# Fitting a minibinder to a DUF4123 domain

A surface that mixes greasy side chains with charged ones poses a chemical problem: a binder must cover the hydrocarbon without stranding polar groups that lose their water. The site considered here, on a DUF4123 domain-containing protein from Burkholderiaceae, presents such a mixture across helices, strands and loops. The binder is a 70-residue miniprotein.

Target sequence: MATERFDWIDPYPARTLPRLRQVLDAPLTHGRWYALVDMGFSPTLREALAALNPDGAVIALYEGVYDGDGLLEISPCVTPLPDDAAHRAEVCAGLLRETDGRPMLSVLRAAHGLDALVAHLRGQMEARAADDEAFLVRLADTRCVPTWAGVLTPAQRARFFAGIDAWWLFDRAASLVELDVAPAGSETATGADDGEPYRLDGEQIAALRHASKIDTLLFHVRQRPESFGRLTATPSQAYACVSEAWAKEDVPPSAGARQALDALEAAGWLVPAEVSA

Starting binder sequence: MKTFTDSISDFSLSDFSDEEILDYIDSDYVIFYDKDGIVKVPEYGSLIKIKNNKIYFLRDNKLYIYKFED

A model of the two together, with the target as the first chain:
């Protein structure tokens, strides 16, 4: 009920497919476009892809790396997009339908073939905090990847984006945006990839947590309108409102939920649910 | 597939007051109860916690615990 698909990102605008085609149909001399998708947000996407692009492999990053029941259902997955522009447009239309409102769709251009790209991305999935706590990186959740890329050091960025020429994703506003993956001259940074987990310091961890607490707060607020009021903002509007309020007040990460609610109410985004009616 | 968090039973946000919900959101972790006691899961959004060959995946008000083999 309260977990409708529009809870995560804004709905795709009407011109989304044309905009995506403008990116993907640009002439290529080499390399290939891939979709990177977070299957945990759609139980039907794998079947839809099989129907739309039956010759395209869909490779789960966790497969063969972590042996456990049910892990493939939440895995990031990679699939090559068709070379034929008309077929690619049909696949993209299907992808947009299956991912609408969900932070799950990126398109990547890589010099890697499919197996090499999968092997590369598998090497980027693990991180450790300073206290040696172990984590998996949500590299297919489009709310998370920009923050992740933003906290990385230059060497870590060079490692993460090695062999990837373009990374486009749909942000919280459902706008198609490009990450800065490989500025000229940065491909040769000391980003050697030995397959070891990323080491994150406290500032990197704090920045990742800051963004996730906003998303978590908004998710819970949406589920209890009789308690918090009915949230009328789109996901991107609500996120921006809280982010702006916390920046102004210099709110520490461990406090601020009440302040966020106050900011949403002051902006007119929380209306009484009239639950006594 | 198995979701071990549901076996802790009764963890539901509907059982908590608004103040308790806000306190959980403000903490550095989300607290769950399992058969062996309290489980604290750091909430870092971009990072999914791994411990003792388990992945603690928080989504949609539920904690999913996926066990993987060595």

Every structure and change in binding described here comes from computation, not measurement. Each mutant is made from, and compared with, the best design so far, called the incumbent. Edits always refer to the binder.

## Helix 1, the strands and nearby loops

How do I21V and L47V together change binding to the target?

Prediction: They erode it. Each edit removes a carbon from a greasy side chain, in helix 1 and strand 3 respectively. Neither the starting design nor the mutant can be placed reliably on the target, so no contact explains the difference. The starting design remains the incumbent.

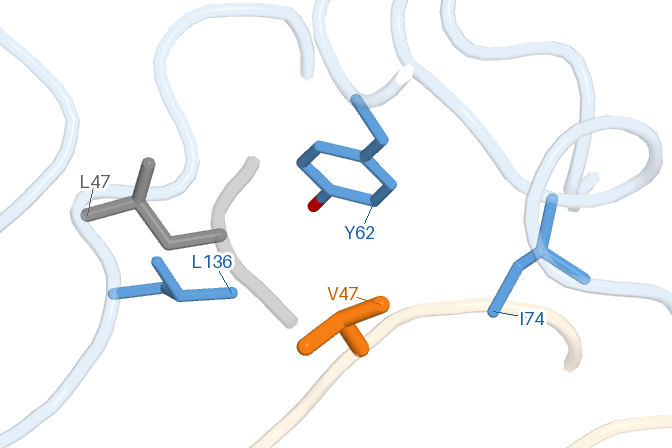
L47V near target Y62, I74 and L136, with the old binder overlaid on the new pose; in close-ups the old side chain is gray, the new one orange and target residues blue. The close-ups each come from a single predicted structure, whose polar contacts are dashed; a bond that most other predictions lack is treated as absent in the text.

What is the binding consequence of L47K with R59Y?

Prediction: Decline. Strand 3 trades hydrocarbon for a positive charge, while strand 4 trades a positive charge for an aromatic ring. With the docking still uncertain, neither edit can be singled out, and both are dropped.

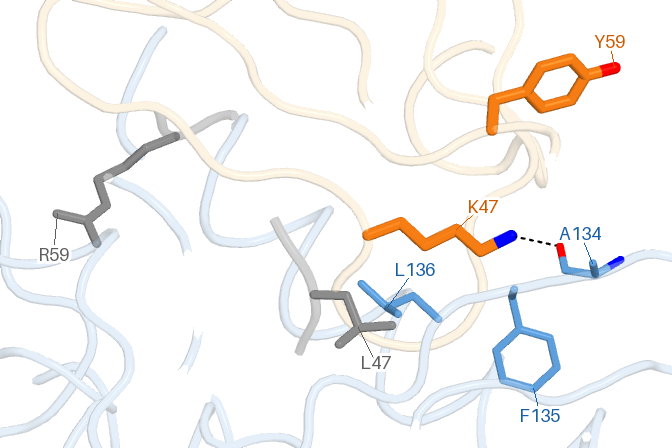
L47K and R59Y with target A134, F135 and L136, the old binder overlaid on the new pose.

Are Y44D and I55V a good idea or a bad idea for binding?

Prediction: A bad idea, as modelled binding drops. A loop loses its ring to a small acid, and a strand 4 side chain shortens. Both edits reduce nonpolar surface, but there is no dependable complex in which to trace the effect. The incumbent stands.

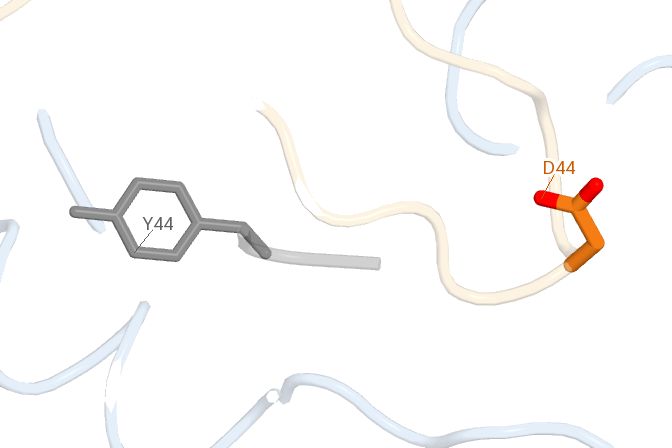
Y44D, with the old binder overlaid on the new pose and no target residue near enough to draw.

Does the mutant with L13H and I48L retain less affinity than the incumbent?

Prediction: Yes, it retains less. L13H makes a loop residue more polar, and I48L moves a side-chain branch in strand 3. Isoleucine generally suits strands better than leucine, though the unresolved binding mode leaves the cause open. Neither edit is kept.

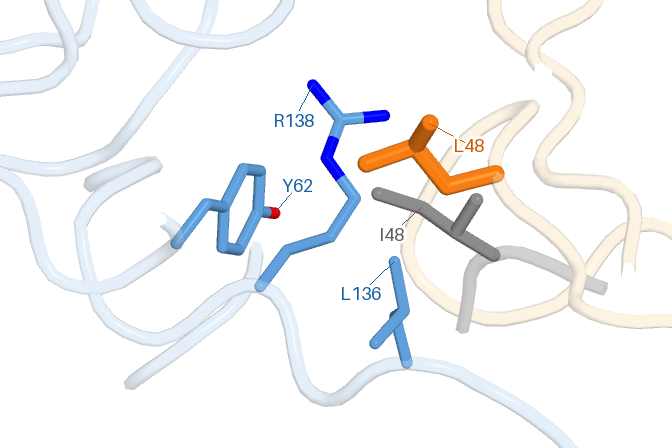
I48L with target Y62, L136 and R138.

How does L22I change binding?

Prediction: It weakens it. Isoleucine branches next to the backbone, which helices tolerate less well than leucine's shape. That could matter in helix 1, but no trustworthy contacts exist to check it against. L22 stays.

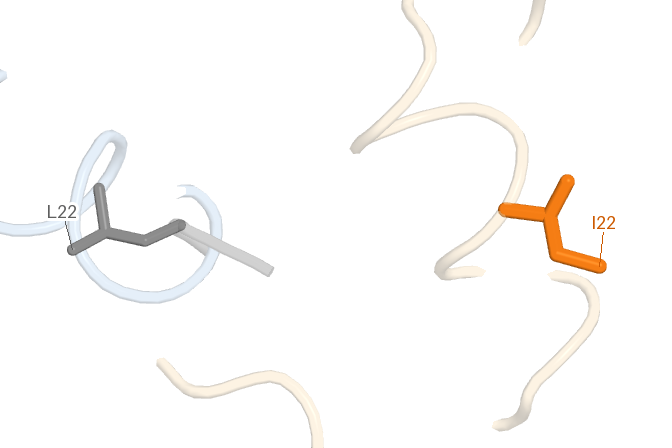
L22I, with the old binder overlaid on the new pose and no target residue within drawing range.

What verdict describes the effect of S27R on binding?

Prediction: Improvement, and a large one. With serine in this loop after helix 1, the binder has no settled position. With arginine it docks, and the R27 backbone hydrogen-bonds to target R209. Because that bond does not use the new side chain, it does not explain why arginine helps so much. This mutant becomes the incumbent.

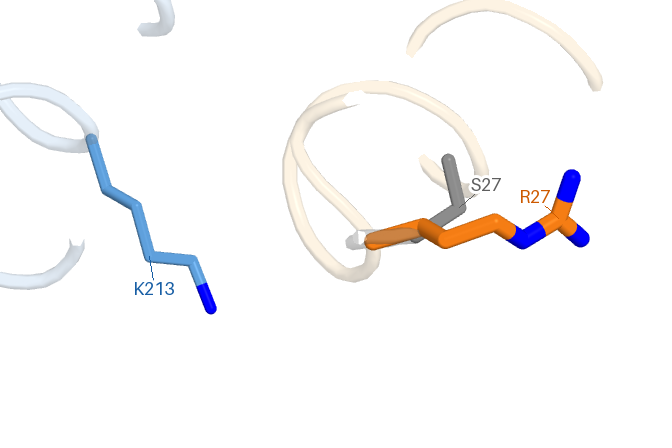
S27R beside target K213.

## Nonpolar contacts of helix 1 and strand 5

Is pairing K2P with I25V good or bad for binding?

Prediction: Neither, really. Computed binding holds about steady. Position 2 makes no lasting target contact as lysine or proline. In helix 1, I25 rests against target L217, H220 and A257, whereas the shorter valine keeps only L217 and A257.

Elsewhere, binder S46 gains contact with target L208, but binder R27 and E43 lose their backbone bonds to target R209 and S212, and binder Y44 leaves target F135. The incumbent is unchanged.

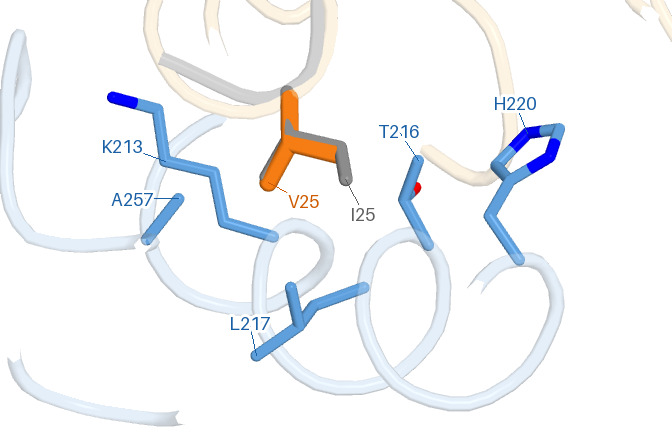
I25V among target K213, T216, L217, H220 and A257.

Does Y66F leave the binder with less affinity than the incumbent?

Prediction: Yes, less. Either ring in strand 5 lies against target G70, L71 and I74, so removing the hydroxyl preserves the local partners. What disappear are backbone hydrogen bonds elsewhere, from binder R27 to target R209 and from binder G45 to target S212. The binder may sit a little differently, although the hydroxyl's role is unclear. Tyrosine is retained.

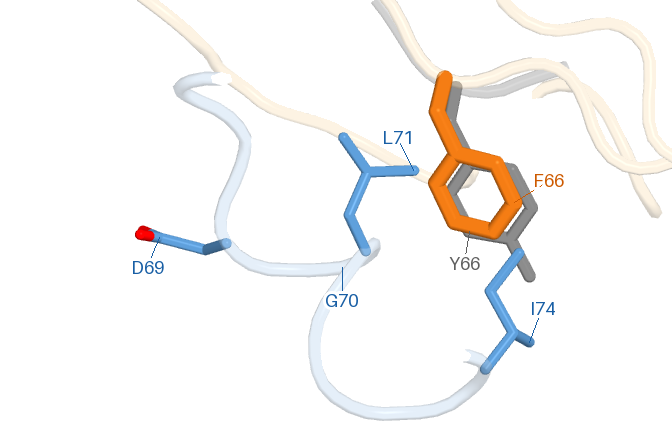
Y66F with target D69, G70, L71 and I74.

What does I21N do to binding?

Prediction: It erodes it. Binder I21, in helix 1, nestles against target H220 and R224, while asparagine finds no consistent partner. Target R224 also loses its hydrogen bonds to the backbones of binder L13 and F16 and its salt bridge to binder D18. Binder E43 gains a backbone bond to target T216.

A reasonable inference is that isoleucine's nonpolar bulk holds R224 where these polar partners can reach it. I21 stays.

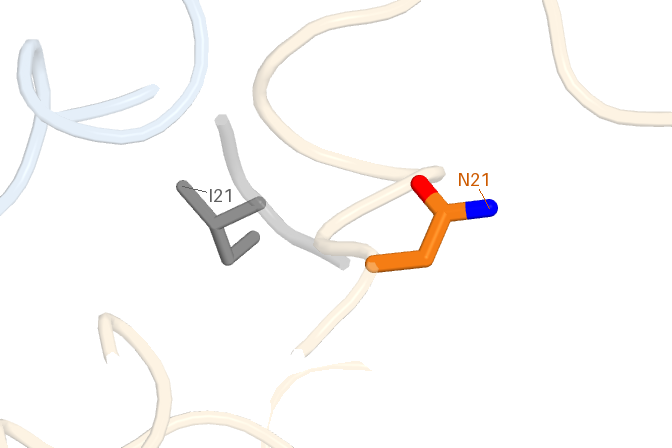
I21N, with the old binder overlaid on the new pose and no target residue close enough to show.

## Loops and helix 1 against the target's helices and strands

How does binding respond to G45S with D60E?

Prediction: Improvement. Both edits lie in loops. The G45 backbone hydrogen-bonds to target R138 and S212; serine gives up R138 but bonds to S212 through its hydroxyl as well as its backbone. D60 hydrogen-bonds to target W8 and touches W8 and F219, while the longer glutamate keeps only F219.

Binder E43 loses its bond to target S212, and binder Y44 and K49 lose contact with target F135 and E133, respectively. The added hydroxyl may help, but neither edit is tested alone. Both enter the new incumbent.

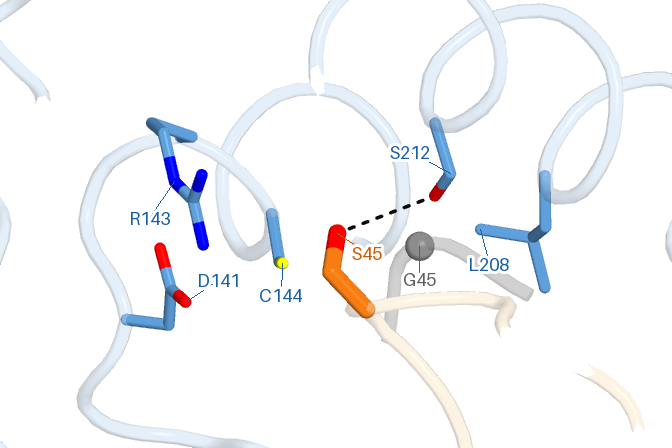
G45S with target D141, R143, C144, L208 and S212.

E19K together with L47V: good idea or bad idea?

Prediction: Bad idea; modelled binding falls sharply. In the incumbent, E19 of helix 1 forms a salt bridge with target R258, and L47 of strand 3 fits against target F135, V137 and L208. The mutant no longer docks convincingly.

Lysine would face a like charge, and valine may be too short for the greasy patch. Both earlier mutants that replace L47 are also predicted to bind worse, but each has a second edit, so the blame cannot be divided. E19 and L47 remain.

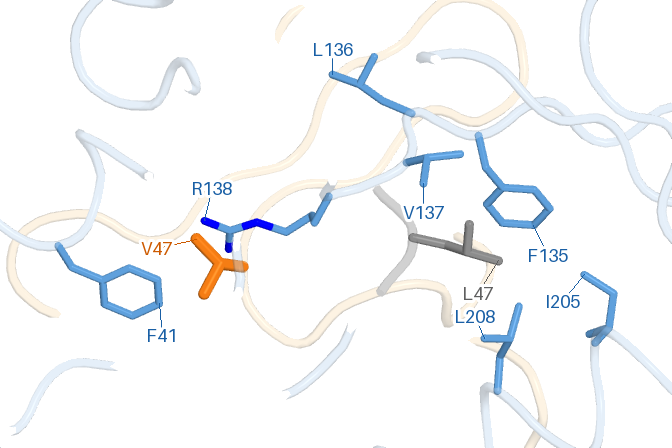
L47V with target F41, F135, L136, V137, R138, I205 and L208, the mutant overlaid on the earlier pose.

Does the mutant with I25V and E43A retain less affinity than the incumbent?

Prediction: No, it holds more. Valine again keeps target L217 and A257 and releases H220, and this time its backbone hydrogen-bonds to target K213. Loop residue E43 leans on target T216, whereas alanine only grazes T216 and K213.

Binder R27 gains a backbone bond to target K213, and binder Y44 settles against target S212 and K213. Binder D26 loses its backbone bond to K213, and binder Y24 and F57 leave target T216 and I74, respectively.

Since I25V with K2P makes little predicted difference, E43A may be making room for Y44. That earlier mutant has a different background, however, so the credit is uncertain. Both edits join the incumbent.

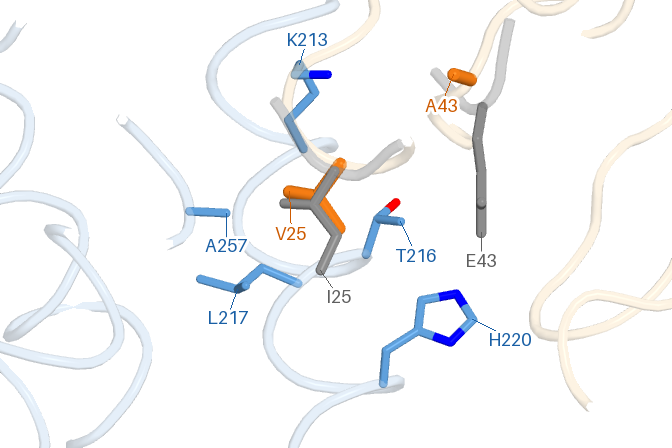
I25V and E43A with target K213, T216, L217, H220 and A257.

How does D28E alter binding?

Prediction: It reduces it. Aspartate in this loop both lies against target R209 and forms a salt bridge with it. Glutamate keeps the bridge but loses the close packing, suggesting that the acid's length matters as well as its charge. D28 is kept.

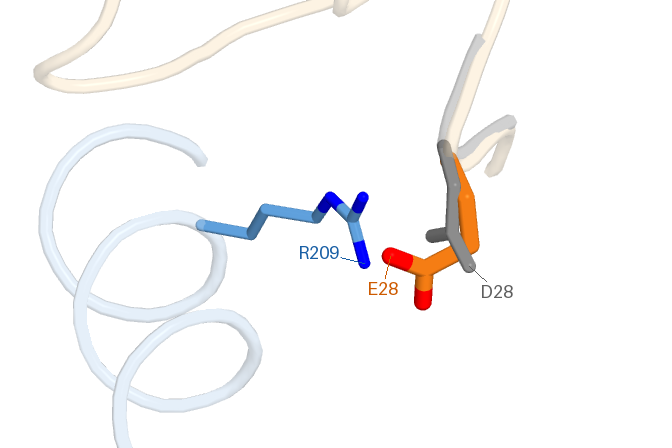
D28E beside target R209.

Which verdict sums up V25A with Y44L for binding?

Prediction: Decline, and a steep one. V25 touches target L217 and A257 and bonds through its backbone to K213; alanine keeps only L217. The Y44 ring spreads across target R209, S212 and K213, whereas leucine touches T216 and makes a backbone bond to S212.

Binder R27 and S46 lose hydrogen bonds to target K213 and L208, and binder F68 leaves target D67. Binder D26 and F57 regain target K213 and I74. Shrinking both side chains probably leaves this helical surface poorly covered, though their separate effects are unknown. Neither edit is carried forward.

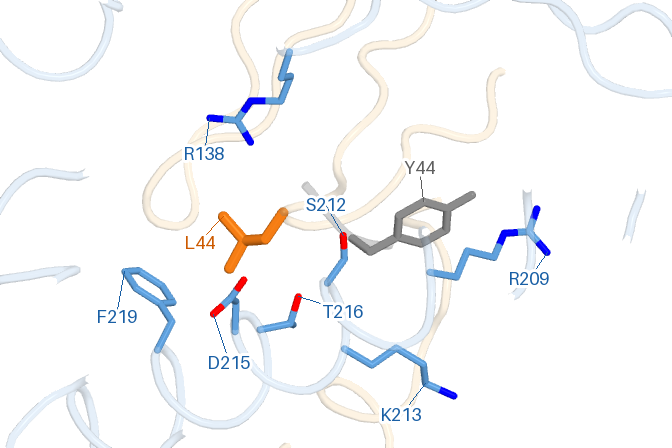
Y44L with target R138, R209, S212, K213, D215, T216 and F219.

## The whole interface

The best design carries I25V, S27R, E43A, G45S and D60E. It is predicted to bind far better than the start, with a confidently modelled interface.

Final binder sequence: MKTFTDSISDFSLSDFSDEEILDYVDRDYVIFYDKDGIVKVPAYSSLIKIKNNKIYFLRENKLYIYKFED

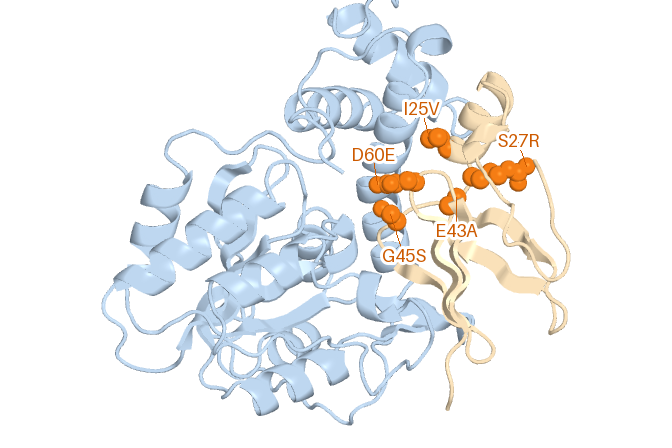
The final complex, with the target pale blue, the binder pale orange and side chains that differ from the start as orange spheres.

Along the target's helices, the predictions favor nonpolar binder side chains: I21 against H220 and R224, L22 against F228, A257 and L261, and valine or isoleucine at 25 against L217 and A257. They also favor acids facing target arginines, with binder D18 at R224 and the short D28 at R209.

At the target's strands, binder I48 and I50 pair backbones with L136 and A134, while binder L47 covers F135, V137 and L208. Aromatic binder residues lie on either side, Y44 against R209, S212 and K213, and Y66 against L71 and I74.

In the binder's loops, the predictions favor arginine at 27 and, as parts of paired edits, alanine at 43, serine at 45 and glutamate at 60. Contacts here shift between models: in the final one, binder S46 bonds to target S212, binder S45 to target R138, and binder E60 to target W8.

The predictions argue against asparagine at 21, glutamate at 28 and phenylalanine at 66. Less certainly, because those edits come in pairs, they disfavor reversing the charge at 19, trimming 25 to alanine, and replacing Y44 or L47.